# A nanobody against an ACT domain-containing protein

The target was an ACT domain-containing protein from Eubacteriales.

Target sequence: MAIKQLSIFVENKEGKLVTITDSIANAGIDIRALSVADTQDFGIFRLIVTDPEKAKEALESSGCFVSITQVVGVSIPDEPGSLAKIVNILARYNINIEYMYAFITVSGKEASVVLRVADNEAAEKILTENGVKLLEESDIVKF

Starting nanobody, numbered sequentially along the chain: EVQLVESGGGVVQPGGSLRLSCVASRIGYRLNLVAWYRQTPGNQRDWLATILFNGSTTYADSVKGRFTVSRDNAKNTVYLQMNSLRPEDTALYYCRDEENGYWGQGTLVTVSS

Backbone model:
Amino acid sequence: MAIKQLSIFVENKEGKLVTITDSIANAGIDIRALSVADTQDFGIFRLIVTDPEKAKEALESSGCFVSITQVVGVSIPDEPGSLAKIVNILARYNINIEYMYAFITVSGKEASVVLRVADNEAAEKILTENGVKLLEESDIVKF
Amino acid sequence: EVQLVESGGGVVQPGGSLRLSCVASRIGYRLNLVAWYRQTPGNQRDWLATILFNGSTTYADSVKGRFTVSRDNAKNTVYLQMNSLRPEDTALYYCRDEENGYWGQGTLVTVSS
């Protein structure tokens, strides 16, 4: 099952990371993963948080344009080659990964990764059939 | 799997105008952040303008005042209105989905007498 990512678009990135992280902290929401991408004049902040709907409201109240994006979360062994295995599985089935980033939280011997793909259901099916553990929203809240 | 499709290019005299359009090939694919670029042979693509779903825009200095980017969210379409065209505006024009990195194939604009 796909998980919710906040996609936050800001015209001027300077100082916005502070604003975004403060707004989420003040709302009592934890950030599980974060990625920052740049375009020419817009920044794109991508967040996995414990309460995406509440975070969206808090960020919109701060003047941010926020969209909810469905992404695939995977849990992999924290050892050499684990990420390459995921990439190769998806490449074998011609599923392009548009971007990826890691969770901040590390749980024992496992790492968690966000994957953005065009067809979440196809990617989830292929990953599951190849023995890859998928994250659910309940996993995000728990940890 | 998602492609952007540009249209509206053509041949125009100096001082003329053209309006380019950009759509996504996949129905239901929302264009949140779209930019226009142009490219001449042997050169890298130059950024021109960007528009966010809420209507916020930015422009390269080279085209400010002559080009206007706009969007019709009901049609999920982004436009580039090009006015006061000059021969140096001759190029292949692309739109790009800046959120996910999808490009179009481009539409040719030729400005000549």
């Amino acid at each position: 099952m796909a998980i919710k990512q906040l996609s936050i678009f800001v015209e001027n990135k300077e100082g916005k990371l502070v604003t975004i992280t403060d707004s989420i902290a003040n709302a009592g929401i934890d950030i599980r993963a974060l990625s920052v991408a740049d375009t020419q004049d817009f920044g794109i902040f991508r967040l996995i948080v414990t309460d995406p709907e509440k975070a969206k409201e808090a960020l919109e109240s701060s003047g941010c344009f926020v969209s909810i994006t469905q992404v695939v979360g995977v849990s992999i062994p924290d050892e050499p080659g684990s990420l390459a295995k995921i990439v190769n599985i998806l490449a074998r089935y011609n599923i392009n990964i548009e971007y990826m980033y890691a969770f901040i939280t590390v749980s024992g011997k496992e790492a968690s990764v966000v994957l953005r793909v065009a067809d979440n259901e196809a990617a989830e099916k292929i990953l599951t059939e190849n023995g890859v553990k998928l994250l659910e929203e309940s996993d995000i809240v728990k940890f | 799997e998602v492609q952007l499709v540009e249209s509206g290019g053509g041949v125009v005299q100096p001082g003329g105008s053209l309006r380019l359009s950009c759509v996504a090939s996949r129905i239901g694919y929302r264009l949140n952040l779209v930019a226009w670029y142009r490219q001449t042979p042997g050169n890298q693509r130059d950024w021109l303008a960007t528009i966010l779903f809420n209507g916020s825009t930015t422009y390269a200095d080279s085209v400010k005042g002559r080009f206007t980017v706009s969007r019709d969210n009901a049609k999920n379409t982004v436009y580039l209105q090009m006015n006061s065209l000059r021969p140096e505006d001759t190029a292949l024009y692309y739109c790009r989905d800046e959120e996910n990195g999808y490009w179009g194939q481009g539409t040719l604009v030729t400005v000549s007498s």

All structures and binding outcomes here were computed by a model, and none was measured in the laboratory.

## The loops facing target F9, F42 and F65

The first design combined F53L in CDR2 with E98Y in CDR3, which in silico lowered affinity sharply. Binder F53 had rested against target F65, and binder E98 against target T39. The model could not place the variant reliably, and neither mutation could be blamed individually.

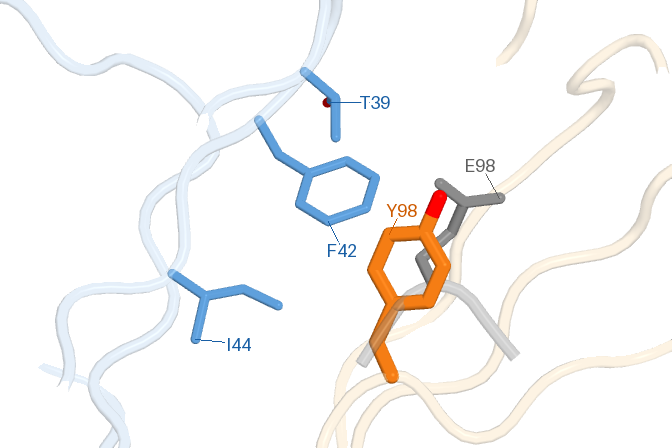
E98Y near target T39, F42 and I44, with the old side chain gray, the new one orange and target residues blue. Each close-up shows one of several predicted models, with close polar atoms joined by dashes; the text follows the consensus of the predictions, so the two can differ.

When L33I was introduced in CDR1, the predicted complex was much weaker than the starting one. Binder L33 had touched target F9, F42 and I44, whereas the variant had no dependable binding mode. Isoleucine is just as hydrophobic but branches nearer the backbone, so shape probably mattered.

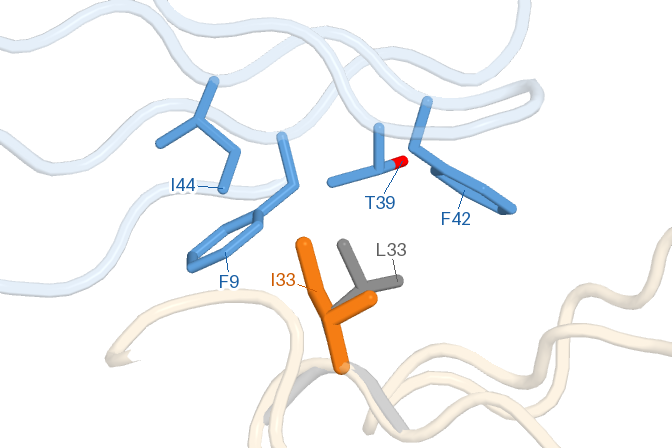
L33I, laid onto the earlier pose, with target F9, T39, F42 and I44.

By the model's reckoning, T50I in CDR2 made a far weaker binder than the running best, still the starting design. Binder T50 had lain against target F42, and the variant's placement was uncertain. Replacing a hydroxyl with more hydrocarbon might suit an aromatic neighbor, but space or polarity apparently counted for more.

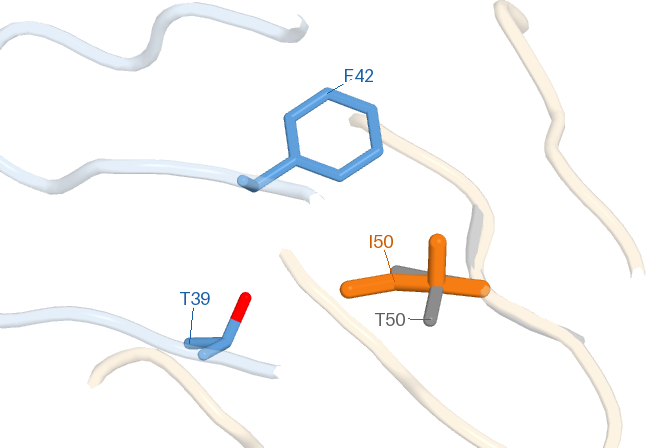
T50I, laid onto the earlier pose, with target T39 and F42.

L52I, also in CDR2, was predicted to be an affinity-reducing change. The leucine had reached target F9, F42 and F65, while isoleucine kept only the last two. Leucine's more distant branch seemed better suited to spanning the rings.

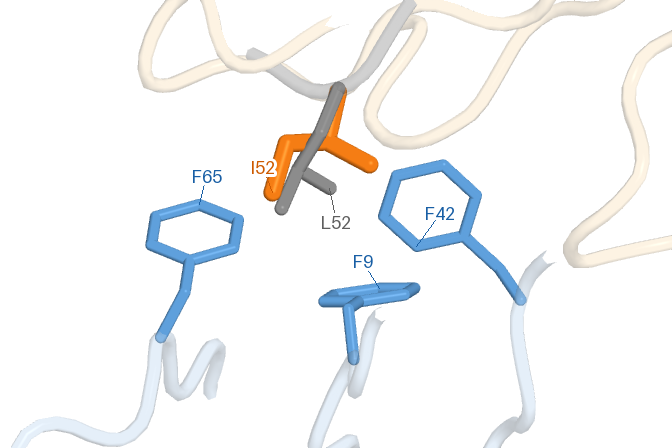
L52I with target F9, F42 and F65.

The computed binding call for T50N was a loss. Asparagine stayed against target F42 and added a hydrogen bond to the backbone of target Q40. However, binder T58 lost its packing and hydrogen bond with target D41, and binder L33 left target I44. The new bond apparently did not repay those losses.

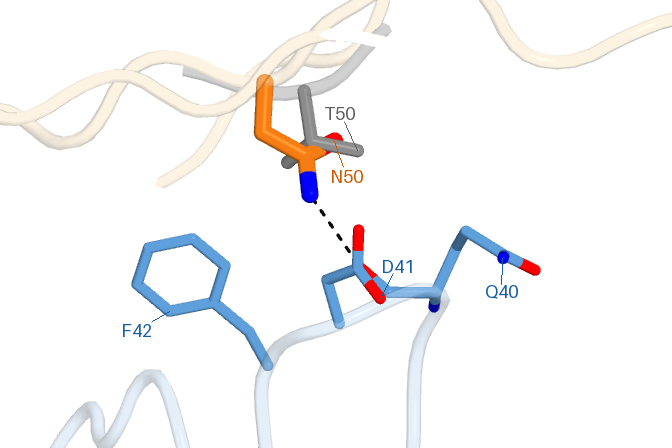
T50N with target Q40, D41 and F42.

The design pairing L52I with T57I lost a great deal of predicted affinity. Binder I52 again missed target F9. Binder T57 had only grazed target E11, I57 made no lasting contact, and neighboring T58 lost its hold on E11. The drop exceeded that of L52I alone, suggesting an added cost from T57I.

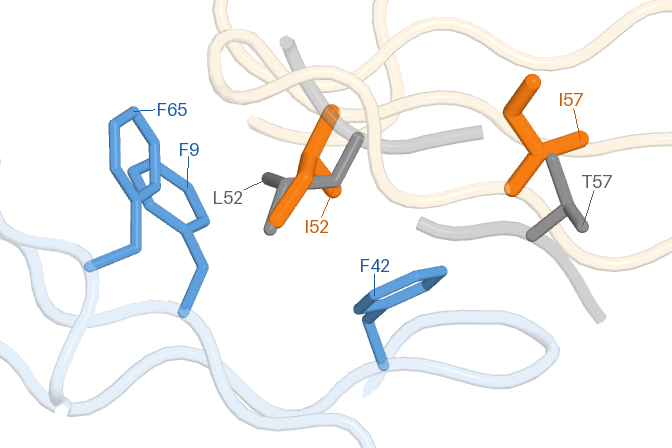
L52I and T57I, with target F9, F42 and F65.

## The rim and center of the interface

In silico, Y29D in CDR1 together with T57R raised affinity, and this design became the running best. Neither new side chain touched the target consistently, although binder R30 gained a hydrogen bond to target S67. The contacts did not explain the gain well or show which mutation was responsible.

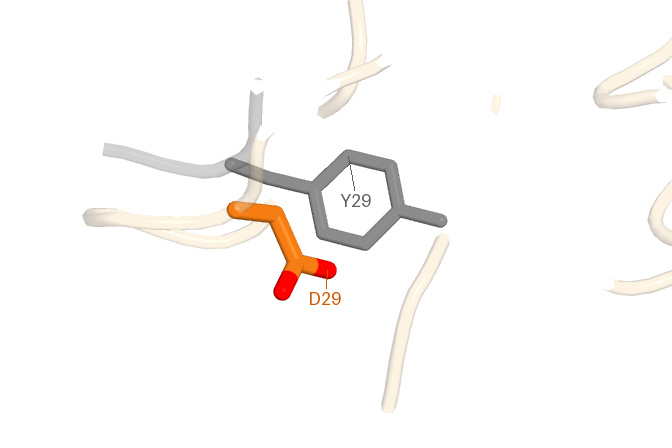
Y29D, with no target residue close enough to draw.

When L33N and E99N were introduced, the modelled complex was far weaker and its arrangement unclear. Binder L33 had nestled among target F9, T39, F42 and I44. Binder E99, in CDR3, had touched target F9 and I44 and made a backbone hydrogen bond with target R46. A polar amide would suit L33's hydrophobic surroundings poorly, though either mutation could have contributed.

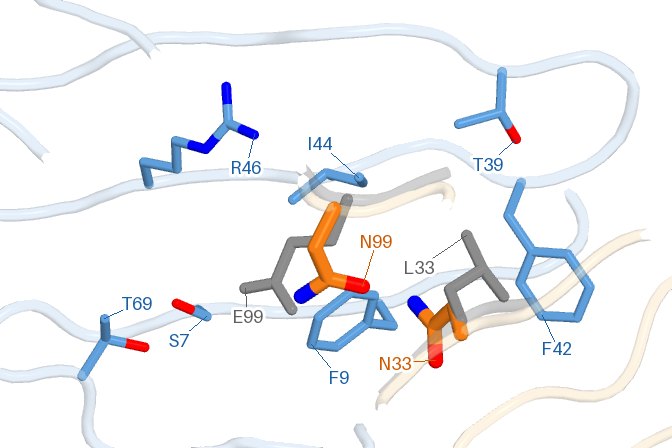
L33N and E99N, laid onto the earlier pose, with target residues including F9, F42, I44 and R46.

By the model's reckoning, N32T in CDR1 with T50R gave a much weaker binder than the running best, without a trustworthy pose. Binder N32 had leaned on target F9, while T50 had touched target F42 and hydrogen-bonded to target D41. Arginine could complement D41's charge but may have been too bulky; its effect was not isolated.

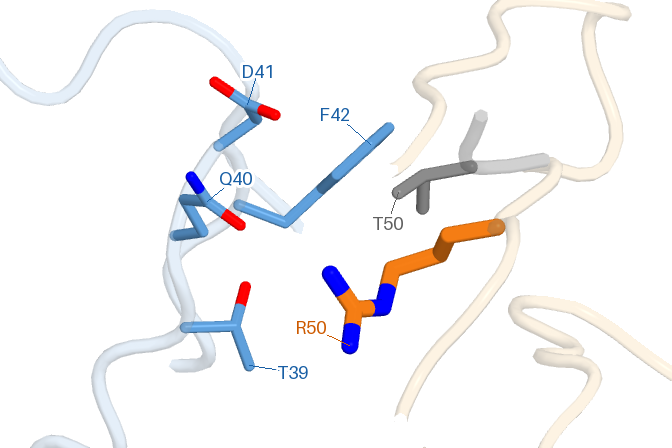
T50R with target T39, Q40, D41 and F42.

## CDR3 and its neighbors near target E98 and R116

N100T was predicted to be an affinity-enhancing change, and it joined Y29D and T57R in the running best. Threonine kept asparagine's contact with target E98 and also packed against target R116, perhaps helped by its methyl group. Binder E99 gained a salt bridge to R116, binder R26 hydrogen-bonded to the backbone of target V117, and binder T58 reached target F42. Binder R30's bond to target S67 disappeared.

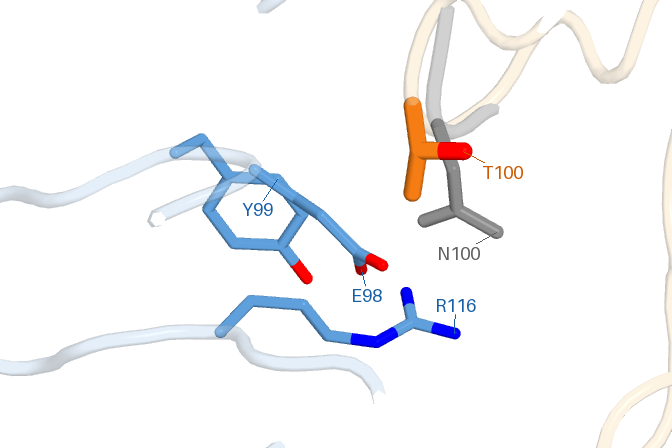
N100T with target E98, Y99 and R116.

The computed binding call for I27K in CDR1 with E99R was a heavy loss. Binder I27 had merely brushed target A118, but E99 had engaged target F9, R46 and R116. No reliable pose emerged. Reversing the charge near two target arginines was a plausible cause, although I27K was never tested separately.

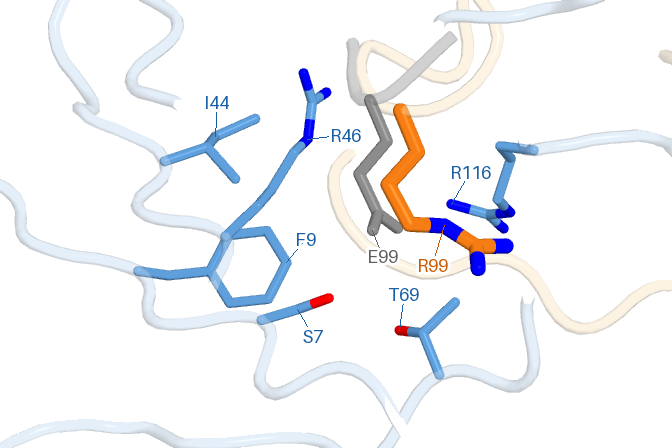
E99R, laid onto the earlier pose, with target residues including F9, R46 and R116.

The Y102D design lost much of its predicted affinity. This CDR3 tyrosine had hydrogen-bonded to target N96 and E98 and packed against the latter. Aspartate gave up those contacts and put a negative charge beside target E98, probably causing repulsion. Binder R26's bond to target V117 and binder D29's salt bridge to target R116, both present in the running best, also vanished.

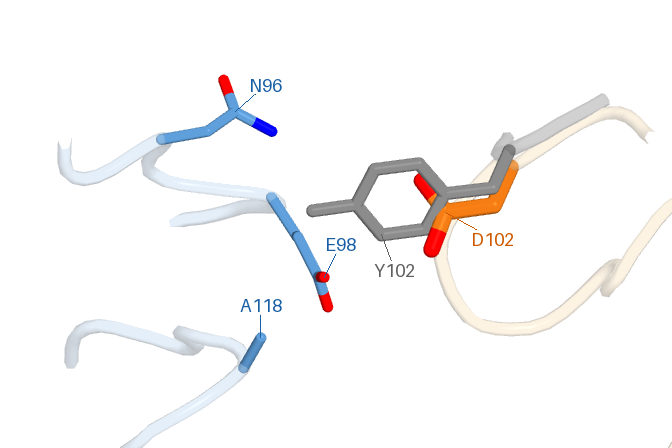
Y102D with target N96, E98 and A118.

## The CDR2 and CDR3 flanks

In silico, R57S with T58V lowered affinity steeply, leaving no convincing pose. Binder R57 had only skimmed target E11, whereas T58 had sat against target E11, D41 and F42. Valine matches threonine's shape but lacks its hydroxyl, a possible drawback beside two acidic residues. R57S may also have contributed.

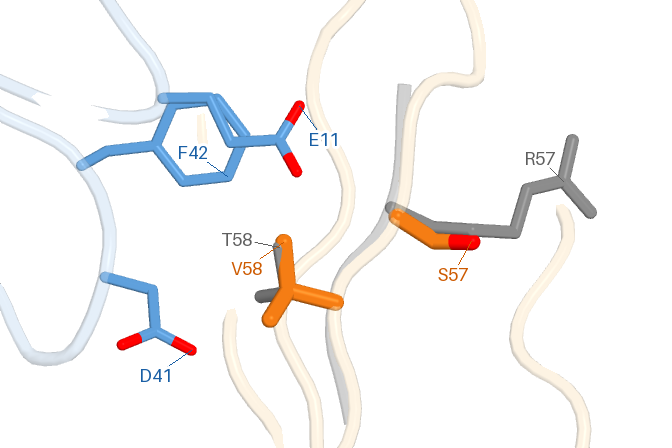
T58V and R57S, laid onto the earlier pose, with target E11, D41 and F42.

When Y102N was introduced, the predicted complex was weaker than the running best. Asparagine retained a hydrogen bond to target E98 but lost tyrosine's packing there and its bond to target N96. New hydrogen bonds from binder N32 to target S67 and binder E99 to target S7 did not compensate. The milder penalty than with aspartate suggested that both charge and reach mattered.

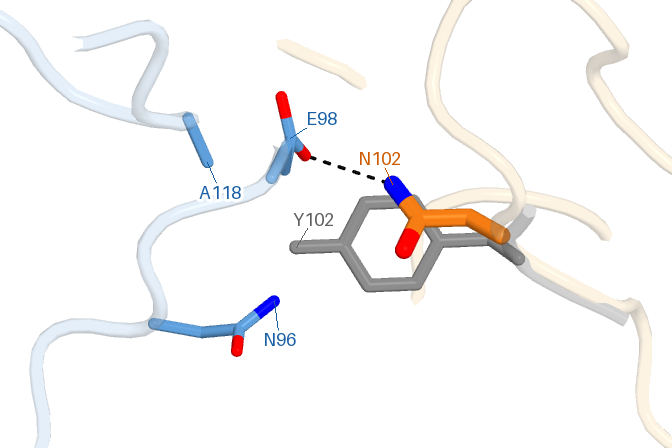
Y102N with target N96, E98 and A118.

By the model's reckoning, T58I made a far weaker binder than the running best. Isoleucine kept contact with target E11 and F42 but lost D41, and binder R26's bond to target V117 disappeared. As with valine, a purely nonpolar side chain seemed ill suited to this acidic loop.

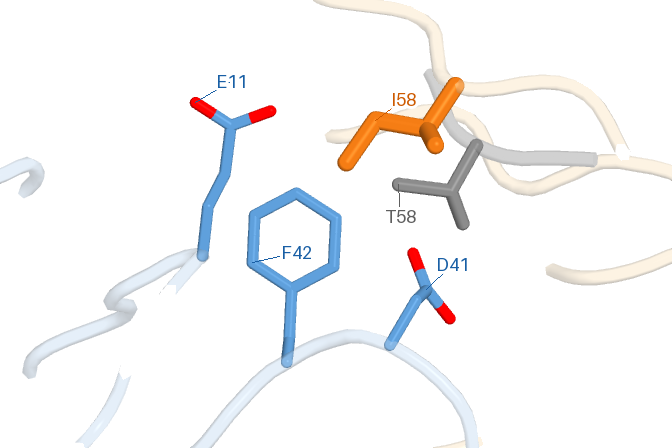
T58I with target E11, D41 and F42.

N54S in CDR2 combined with Y102D was predicted to be a strongly affinity-reducing change. Serine preserved asparagine's contact with target F65, while binder D102 again faced the like charge of target E98. Y102D alone had caused a large drop, so little could be learned about N54S.

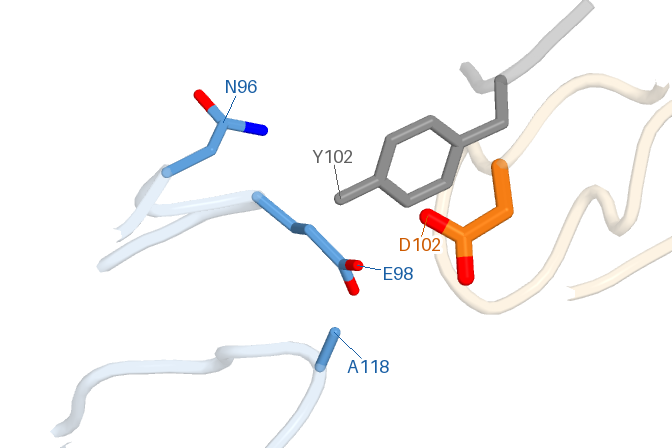
Y102D with target N96, E98 and A118.

## CDR1 and CDR2 at the aromatic patch

The computed binding call for N32Q with L52I was a loss. Binder Q32 still touched target F9, but I52 again did not, and binder F53 picked up a contact with that ring. Binder R30 replaced R26 in a salt bridge to target E98, and R26 lost its bond to target V117. The result resembled that of L52I alone, leaving glutamine's effect uncertain.

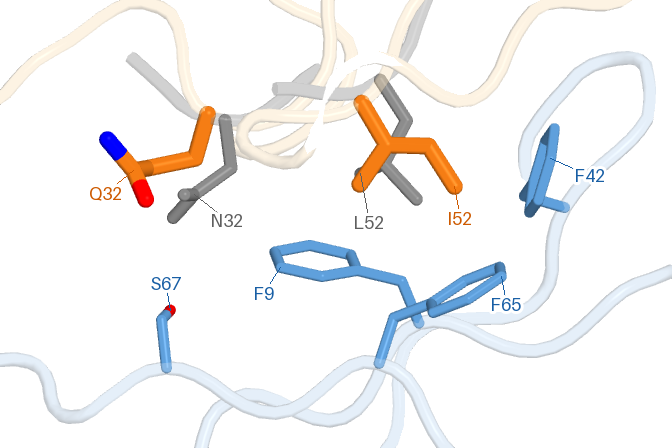
L52I and N32Q with target F9, F42, F65 and S67.

The design carrying L52D and R57A suffered a large fall in predicted affinity and could not be positioned reliably. Binder R57 had scarcely met target E11, whereas L52 had bridged target F9, F42 and F65. Burying a charge among those rings was the likelier problem, though the mutations were not separated.

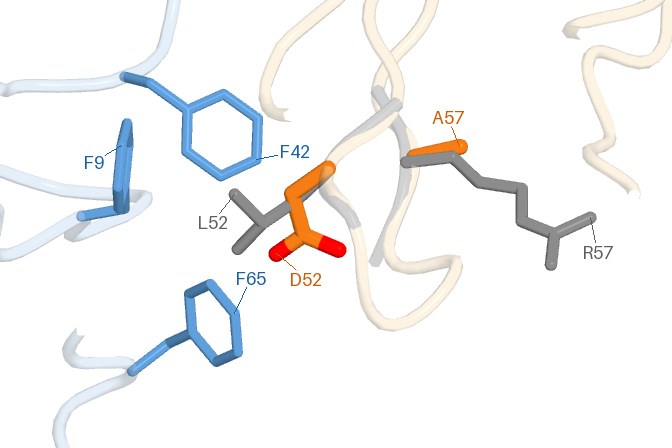
L52D and R57A, laid onto the earlier pose, with target F9, F42 and F65.

## What the target wants from a binder

The best design overall carried Y29D, T57R and N100T. It had a confidently modelled interface and was predicted to bind far better than the starting nanobody.

Final sequence: EVQLVESGGGVVQPGGSLRLSCVASRIGDRLNLVAWYRQTPGNQRDWLATILFNGSRTYADSVKGRFTVSRDNAKNTVYLQMNSLRPEDTALYYCRDEETGYWGQGTLVTVSS

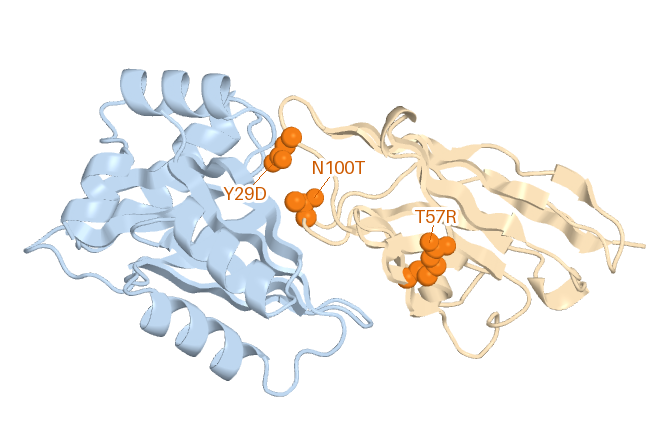
The final complex, with the target pale blue, the binder pale orange and the mutated side chains as orange spheres.

The predictions favored leucine at binder positions 33 and 52, against the hydrophobic patch formed by target F9, F42 and F65. Binder N32, F53 and N54 bordered that patch, and framework W47 covered target Q40 and D41, though none was tested alone. Beside the target's Q40–F42 loop, small, polar threonine was preferred at binder positions 50 and 58.

On the charged side, the favored design placed binder D29, E99 and T100 against target R116, and binder R26 against target E98. Position 102 favored tyrosine, which could pack on target E98 while hydrogen-bonding to both it and target N96.

The predictions argued against isoleucine at binder positions 33, 50, 52 and 58, and against a short or acidic side chain at 102. More tentatively, since the evidence came from paired mutations, they disfavored polar or charged residues in the aromatic patch and a positive charge at binder position 99.